Engineer: What is the target?

Analyst: A protein from Nostocales cyanobacteria, annotated as the cytotoxic translational repressor of a toxin-antitoxin system. The site is mainly helical, with a neighboring strand and loops.

Engineer: The target sequence is: MSERYTLRIAKTAEKDLLDLRPKQYKQVVSKILSLQGHPRPQDYAALKGYQGGYRIDQGEYRILYTIDDDNKLVDVFRVGKRNDDEVYKNL

The starting binder, a nanobody, is: QVQLQESGGGLVQPGGSLRLSCAASGLTSRINVMSWYRQAPGKERELVATTSPGGRYTQYADSVKGRFTISRDNAKNTVSLQMNSLKPEDTAVYYCNLFRLEGGGVGDYWGQGTQVTVSS

Predicted structure:
């Protein structure tokens, strides 16, 4: 079992969370929290062209995050719809 | 500490209206979901209405759609439930709920409840 990672929510992701529907907010929050024990779950994938960046999905939403193994830190920096280019803006 | 205090319950005739209010204290962030639940005697607690952290999105139980309206005022950390066209079936204790992401877990907070009685 891996050590537990510290979770950070970037300001950009905090703003994204404000606009989630209530059911999706609860589901997305649960998925985000799971990264603390399992930063590389089976459905994760690396972001093309963004070193250290990864994505996971919860229903129609995509969660973008980074992993810092040296500091045991997961930093969630975007949340948006999987099929919406907006989640990738300003990367 | 997050604390929730409901108000506005009471006795009302069928077809009447009530407005419930829930004040939240001890909040450091507005990134939370606020909801109203109700529980009638002998029944399970059920979701009545819920609103997104920004207040932009709402969802309602089918039994109250078109009659109840949830709203929130993030500047005052309050959530309200406007209940119109009340029916005897709406008789219950109504609970305010706040759900949020906290460091290391979730916060799931409940008020003490306010009684709503719809009766002739």
């Amino acid at each position: 079992m891996s050590e537990r990672y510290t979770l950070r929510i970037a300001k950009t992701a905090e703003k994204d969370l404000l606009d989630l529907r209530p059911k999706q907010y609860k589901q997305v929050v649960s998925k985000i929290l799971s990264l603390q024990g399992h930063p590389r779950p089976q459905d994760y994938a690396a972001l093309k062209g963004y070193q250290g960046g990864y994505r996971i999905d919860q229903g129609e939403y995509r969660i973008l995050y980074t992993i810092d193994d040296d500091n045991k830190l997961v930093d969630v920096f975007r949340v948006g719809k999987r099929n919406d280019d907006e989640v990738y803006k300003n990367l | 500490q997050v604390q929730l205090q409901e108000s506005g319950g009471g006795l009302v005739q069928p077809g009447g209206s009530l407005r419930l209010s829930c004040a939240a204290s001890g909040l450091t962030s507005r990134i939370n979901v606020m909801s109203w639940y109700r529980q009638a005697p002998g029944k399970e607690r059920e979701l009545v209405a819920t609103t997104s952290p920004g207040g932009r999105y709402t969802q309602y139980a089918d039994s109250v759609k078109g009659r109840f309206t949830i709203s929130r005022d993030n500047a005052k950390n309050t959530v309200s439930l406007q209940m119109n066209s009340l029916k005897p079936e709406d008789t219950a204790v109504y609970y305010c709920n706040l759900f949020r992401l906290e460091g290391g877990g979730v916060g799931d907070y409940w008020g003490q409840g306010t009684q709503v009685t719809v009766s002739s």

Analyst: Numbering runs sequentially along each chain, without an antibody scheme. All structures and binding outcomes here are computed, so experiments might disagree.

Engineer: The binder's F99, in CDR3, packs against target Y25 and K26. Is F99→Q a good or bad idea for binding?

Analyst: Bad idea; predicted binding drops sharply. The candidate has no reliable pose. Polar glutamine probably cannot replace an aromatic face against the tyrosine ring and lysine's hydrocarbon stem.

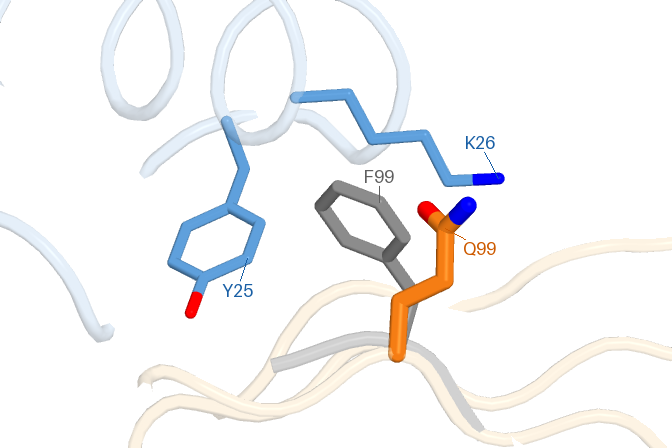
F99→Q laid onto the earlier pose near target Y25 and K26, with the old side chain gray, the new orange and target residues blue. Each close-up shows one of several predicted models, with close polar atoms joined by dashes; the description keeps to bonds found in a majority of the models.

Engineer: Next come Y57→S, L101→P and G105→R. In CDR2, Y57 rests on target D19 and R21. In CDR3, L101 contacts target I9, V29 and L33 and hydrogen-bonds through its backbone to Y25, while G105 grazes L33. Harmful or helpful?

Analyst: Very harmful, the predictions say, leaving no trustworthy placement. Proline could disrupt both the hydrophobic packing and the backbone bond, but any of the three changes might be responsible.

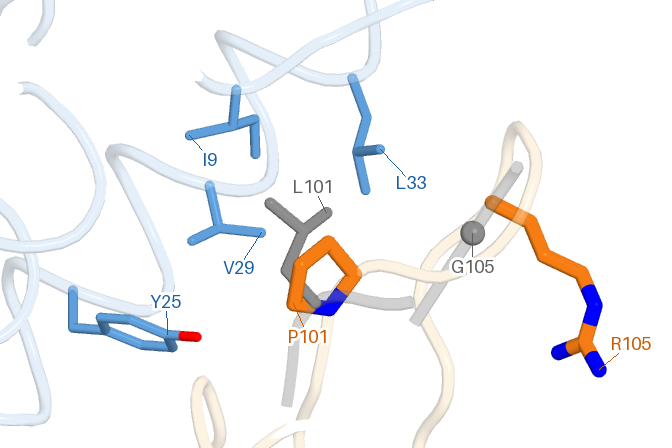
L101→P and G105→R near target I9, Y25, V29 and L33.

Engineer: The binder's R100, in CDR3, only brushes target Y25. Could R100→M boost affinity?

Analyst: No, predicted binding stays level, so the incumbent stands. Methionine brushes Y25 too, suggesting that arginine's charge adds little.

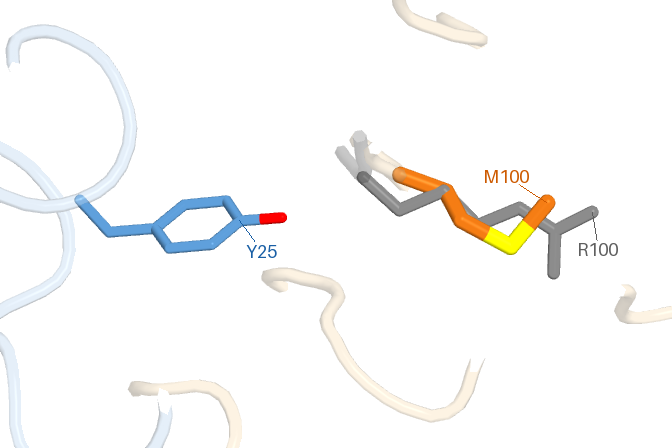
R100→M beside target Y25.

Engineer: Binder T50, in CDR2, packs against target P22, and G104, in CDR3, skims target R4 and Q36. Are T50→S and G104→S a good idea?

Analyst: Neither good nor bad. Modelled binding holds steady, and we keep the incumbent. Both serines retain the old contacts, so threonine's methyl group seems dispensable.

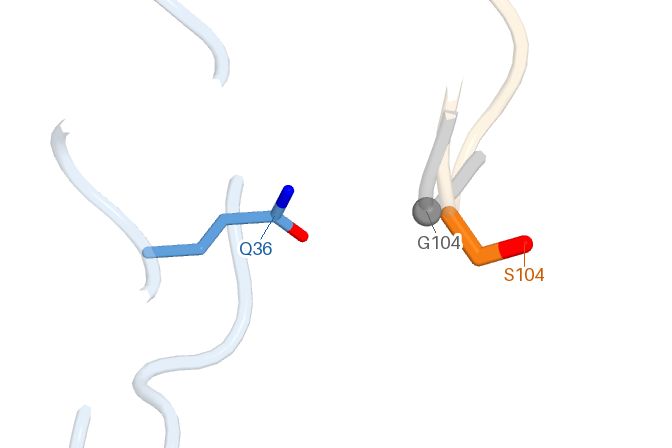
G104→S beside target Q36.

Engineer: At that same contact with target P22, is T50→R harmful or helpful?

Analyst: Harmful, with a large predicted loss and no dependable pose. A long, positive side chain may crowd P22 and be repelled by the target's nearby K23 and K26.

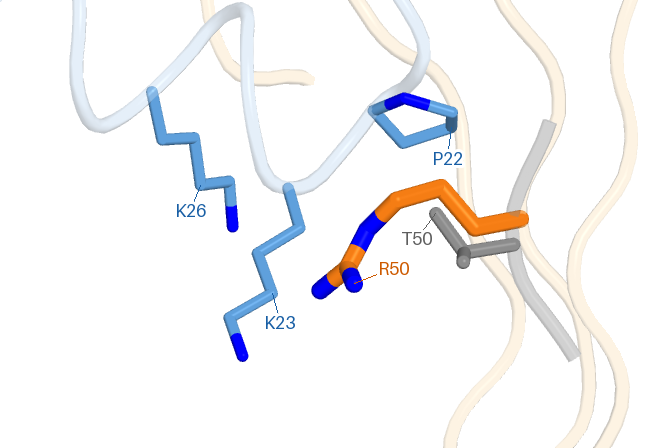
T50→R near target P22, K23 and K26.

Engineer: Binder S52, in CDR2, also meets target P22, while L101 covers target I9, V29 and L33. Could S52→G with L101→P boost binding?

Analyst: No, the pair is predicted to weaken binding greatly, and the placement becomes uncertain. Both candidates with P101 fare badly, which casts suspicion on proline without isolating it or clearing glycine.

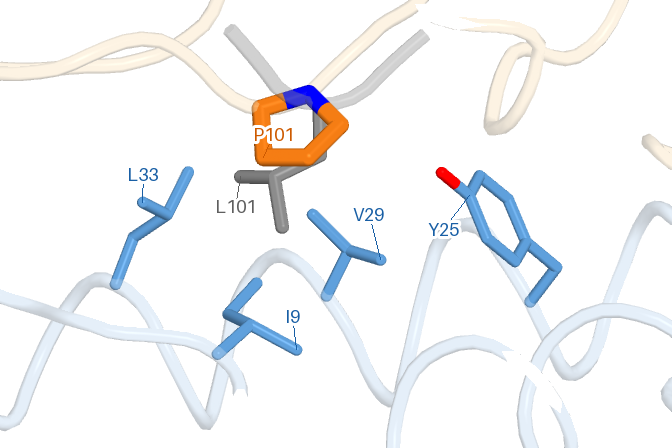
L101→P near target I9, Y25, V29 and L33.

Engineer: What about S52→I alone, against target P22: good idea or bad?

Analyst: Bad; computed binding falls steeply. No convincing pose emerges. Branched isoleucine may be too bulky where CDR2 approaches the target.

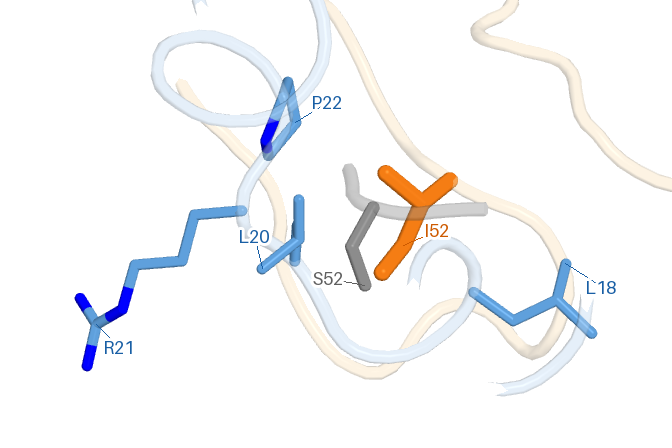
S52→I near target L18, L20, R21 and P22.

Engineer: Back to the binder's F99, on target Y25 and K26. Is F99→W harmful or helpful?

Analyst: Helpful, according to the prediction, and this becomes the incumbent. Tryptophan keeps both contacts and also reaches target V29. Its larger ring system probably buries more nonpolar surface along the helix.

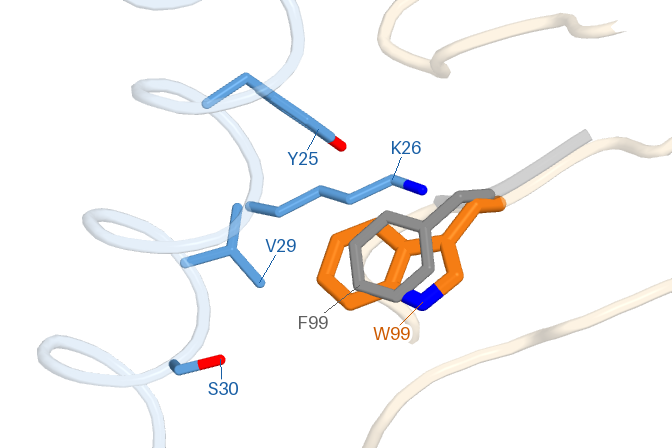
F99→W beside target Y25, K26, V29 and S30.

Engineer: With W99 in place, could S52→Y improve on the serine's contact with target P22?

Analyst: No, binding is expected to weaken greatly, with no credible pose. Tyrosine retains a hydroxyl but, like isoleucine, is much bigger than serine, again suggesting limited room.

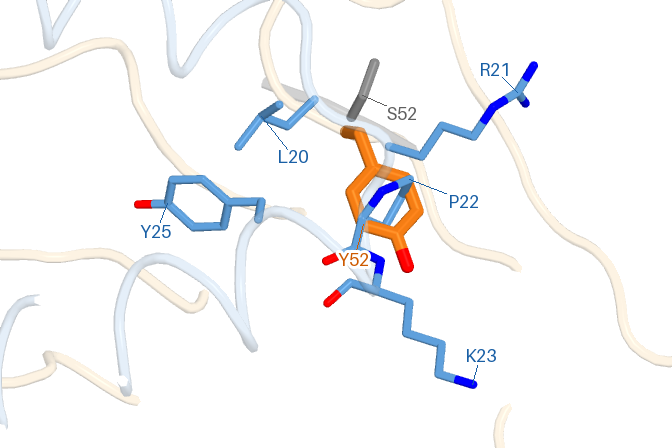
S52→Y laid onto the earlier pose near target R21, P22 and Y25.

Engineer: Binder V33, in CDR1, nestles against target P22, Y25 and K26. Q59, in CDR2, has no lasting contact. Are V33→W and Q59→L a good idea?

Analyst: No; predicted binding plunges, and the candidate cannot be placed reliably. Tryptophan overfilling valine's space is plausible, though the leucine's effect cannot be separated.

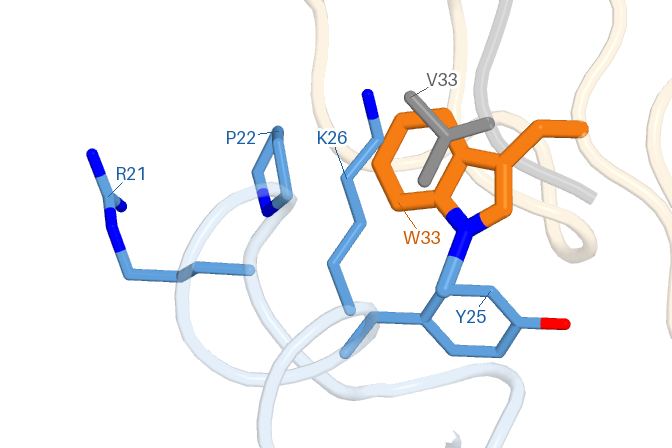
V33→W near target R21, P22, Y25 and K26.

Engineer: Take Q59→N and R100→G, at binder positions with no steady contact and a faint one with target Y25, respectively. Harmful or helpful?

Analyst: Helpful in the model, and both carry forward into the incumbent. N59 grazes target P22, and G100 still just touches Y25. Such light contacts don't explain the gain. Glycine might let CDR3 settle more comfortably, but neither change is isolated.

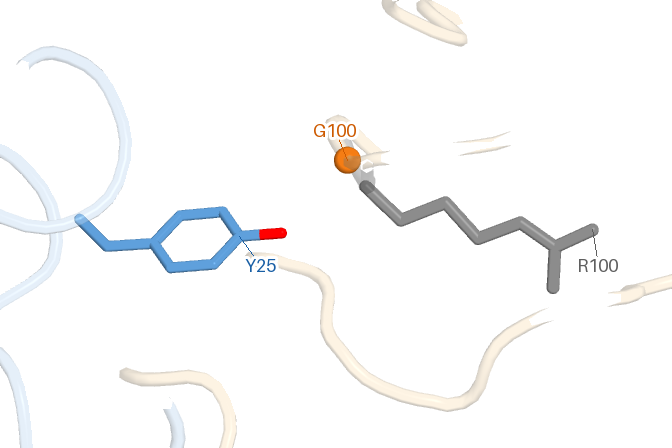
R100→G beside target Y25.

Engineer: In the incumbent, CDR1's I31 contacts target E14, L17 and Y25, with a backbone hydrogen bond to Y25. CDR3's V106 skims target L33. Could I31→V with V106→P boost affinity?

Analyst: No, predicted binding declines. V31 keeps the same partners and P106 sits more firmly on L33, so the contacts don't account for the loss. Valine may fill less space, or proline may constrain the loop.

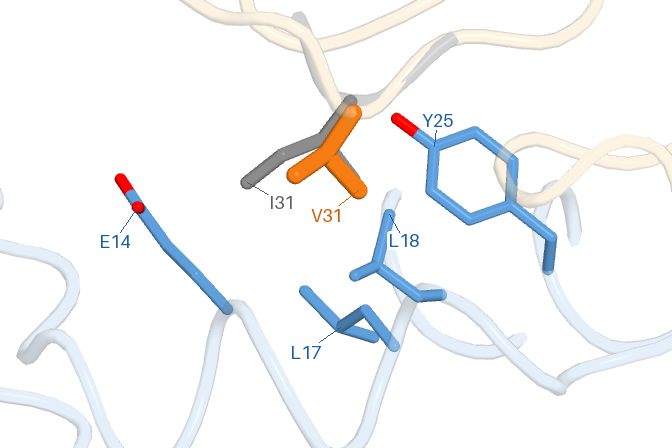
I31→V near target E14, L17, L18 and Y25.

Engineer: Binder S52 meets target P22, and G54, also in CDR2, makes a backbone-to-backbone hydrogen bond with target L18. S52→D plus G54→R: good idea or bad?

Analyst: Bad; modelled binding drops a long way. D52 still meets P22, and R54 lies against L18 and forms a salt bridge with target D19, but the backbone bond disappears. Elsewhere, binder V106 gains packing with target L33, while I31 loses target L17 and G104 loses a backbone bond to target Q36. The salt bridge apparently cannot offset those losses or the possible cost of burying aspartate.

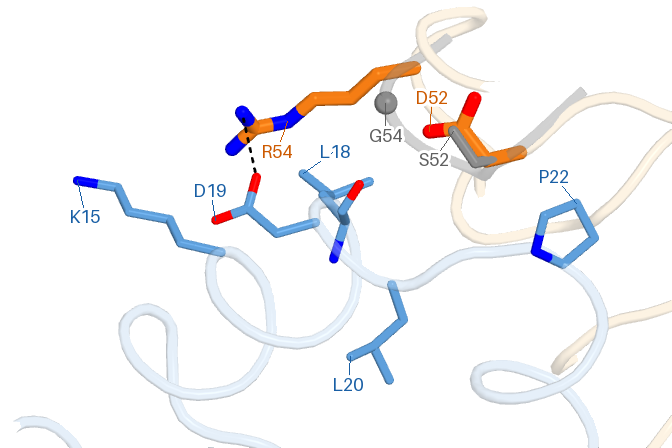
S52→D and G54→R near target L18, D19 and P22.

Engineer: The incumbent's Y57 leans on target R21, and its N59 grazes target P22. Are Y57→N and N59→Q harmful or helpful?

Analyst: Neither, by prediction, so the incumbent stays. N57 keeps R21 and hydrogen-bonds to the backbone of target D19, Q59 brushes R21 and P22, and binder S52 loses its packing with P22. Gains and losses may cancel.

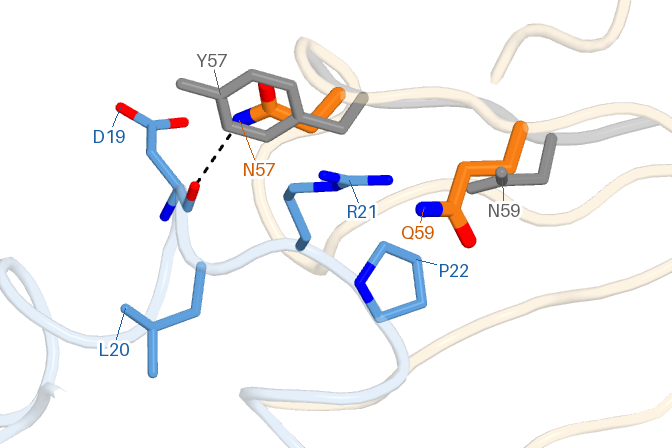
Y57→N and N59→Q near target D19, R21 and P22.

Engineer: Now I31→L, N32→F and N59→Q. Binder I31 contacts target E14, L17 and Y25, its CDR1 neighbor N32 brushes Y25, and N59 skims P22. Could these boost binding?

Analyst: Yes, they are predicted to, making this the incumbent. L31 keeps E14 and the backbone bond to Y25 but stops packing against L17 and Y25. F32 only brushes Y25, and Q59 has no persistent contact. Nothing there explains the improvement. CDR1 may be better shaped, but no single change can take the credit.

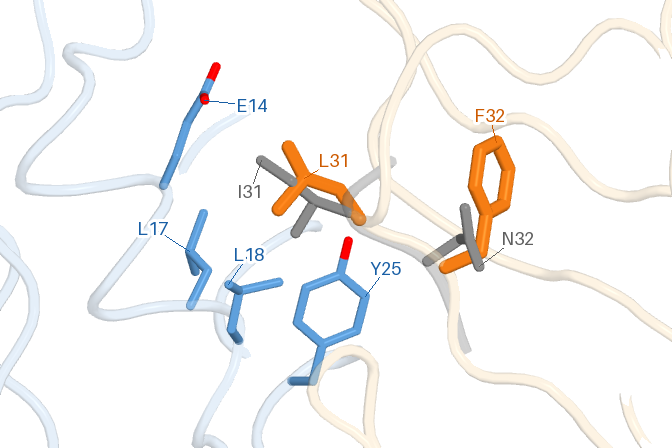
I31→L and N32→F near target E14, L17, L18 and Y25.

Engineer: Consider T50→D, P53→Y and L101→Y. Binder T50 meets target P22, CDR2's P53 lies on target L18 and Y25, and L101 covers I9, V29 and L33 while bonding to Y25. Good idea or bad?

Analyst: Bad; predicted affinity falls. The old contacts persist, and Y53 adds target L17, Y101 adds target L7, and binder Y57 picks up target L20. More contact need not mean a better fit: burying aspartate, losing proline's rigidity or squeezing in tyrosines could each cost more than it gains.

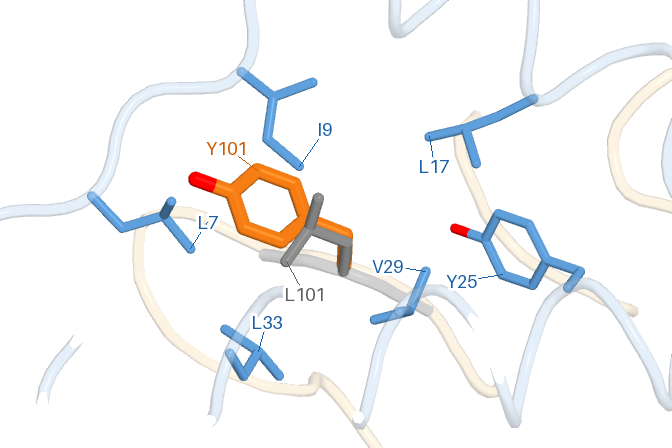
L101→Y near target L7, I9, Y25, V29 and L33.

Engineer: Which design comes out best?

Analyst: The one carrying I31→L, N32→F, F99→W and R100→G, with Q59 restored. It has a confidently modelled interface and is predicted to bind far better than the start.

Its sequence is: QVQLQESGGGLVQPGGSLRLSCAASGLTSRLFVMSWYRQAPGKERELVATTSPGGRYTQYADSVKGRFTISRDNAKNTVSLQMNSLKPEDTAVYYCNLWGLEGGGVGDYWGQGTQVTVSS

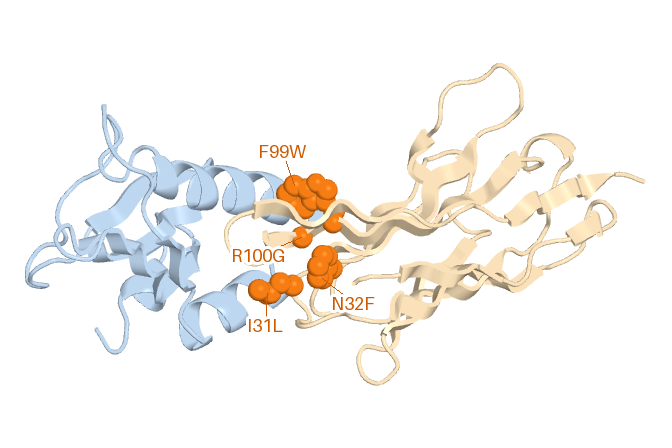
The final complex, with the target pale blue, the binder pale orange and side chains that differ from the start as orange spheres.

Engineer: So what does this target want from a binder?

Analyst: The predictions favor nonpolar coverage around target Y25. That means an aromatic at binder position 99, preferably tryptophan reaching V29, leucine at 101 against I9, V29 and L33, and compact V33 and P53 beside Y25. Around target P22, they favor small, uncharged side chains: threonine or serine at 50, serine at 52.

They also favor keeping the backbone hydrogen bonds from binder 31 and 101 to target Y25, G54 to L18, and G104 to R4 and Q36. Binder L31, F32 and G100 are supported only in combination, while position 57 seems to accept tyrosine or asparagine.

The clearest things to avoid are glutamine at 99, arginine at 50 and bulk at 52. Tryptophan at 33, proline at 101, arginine at 54 and aspartate facing target P22 are also suspect, though each appears only alongside other changes.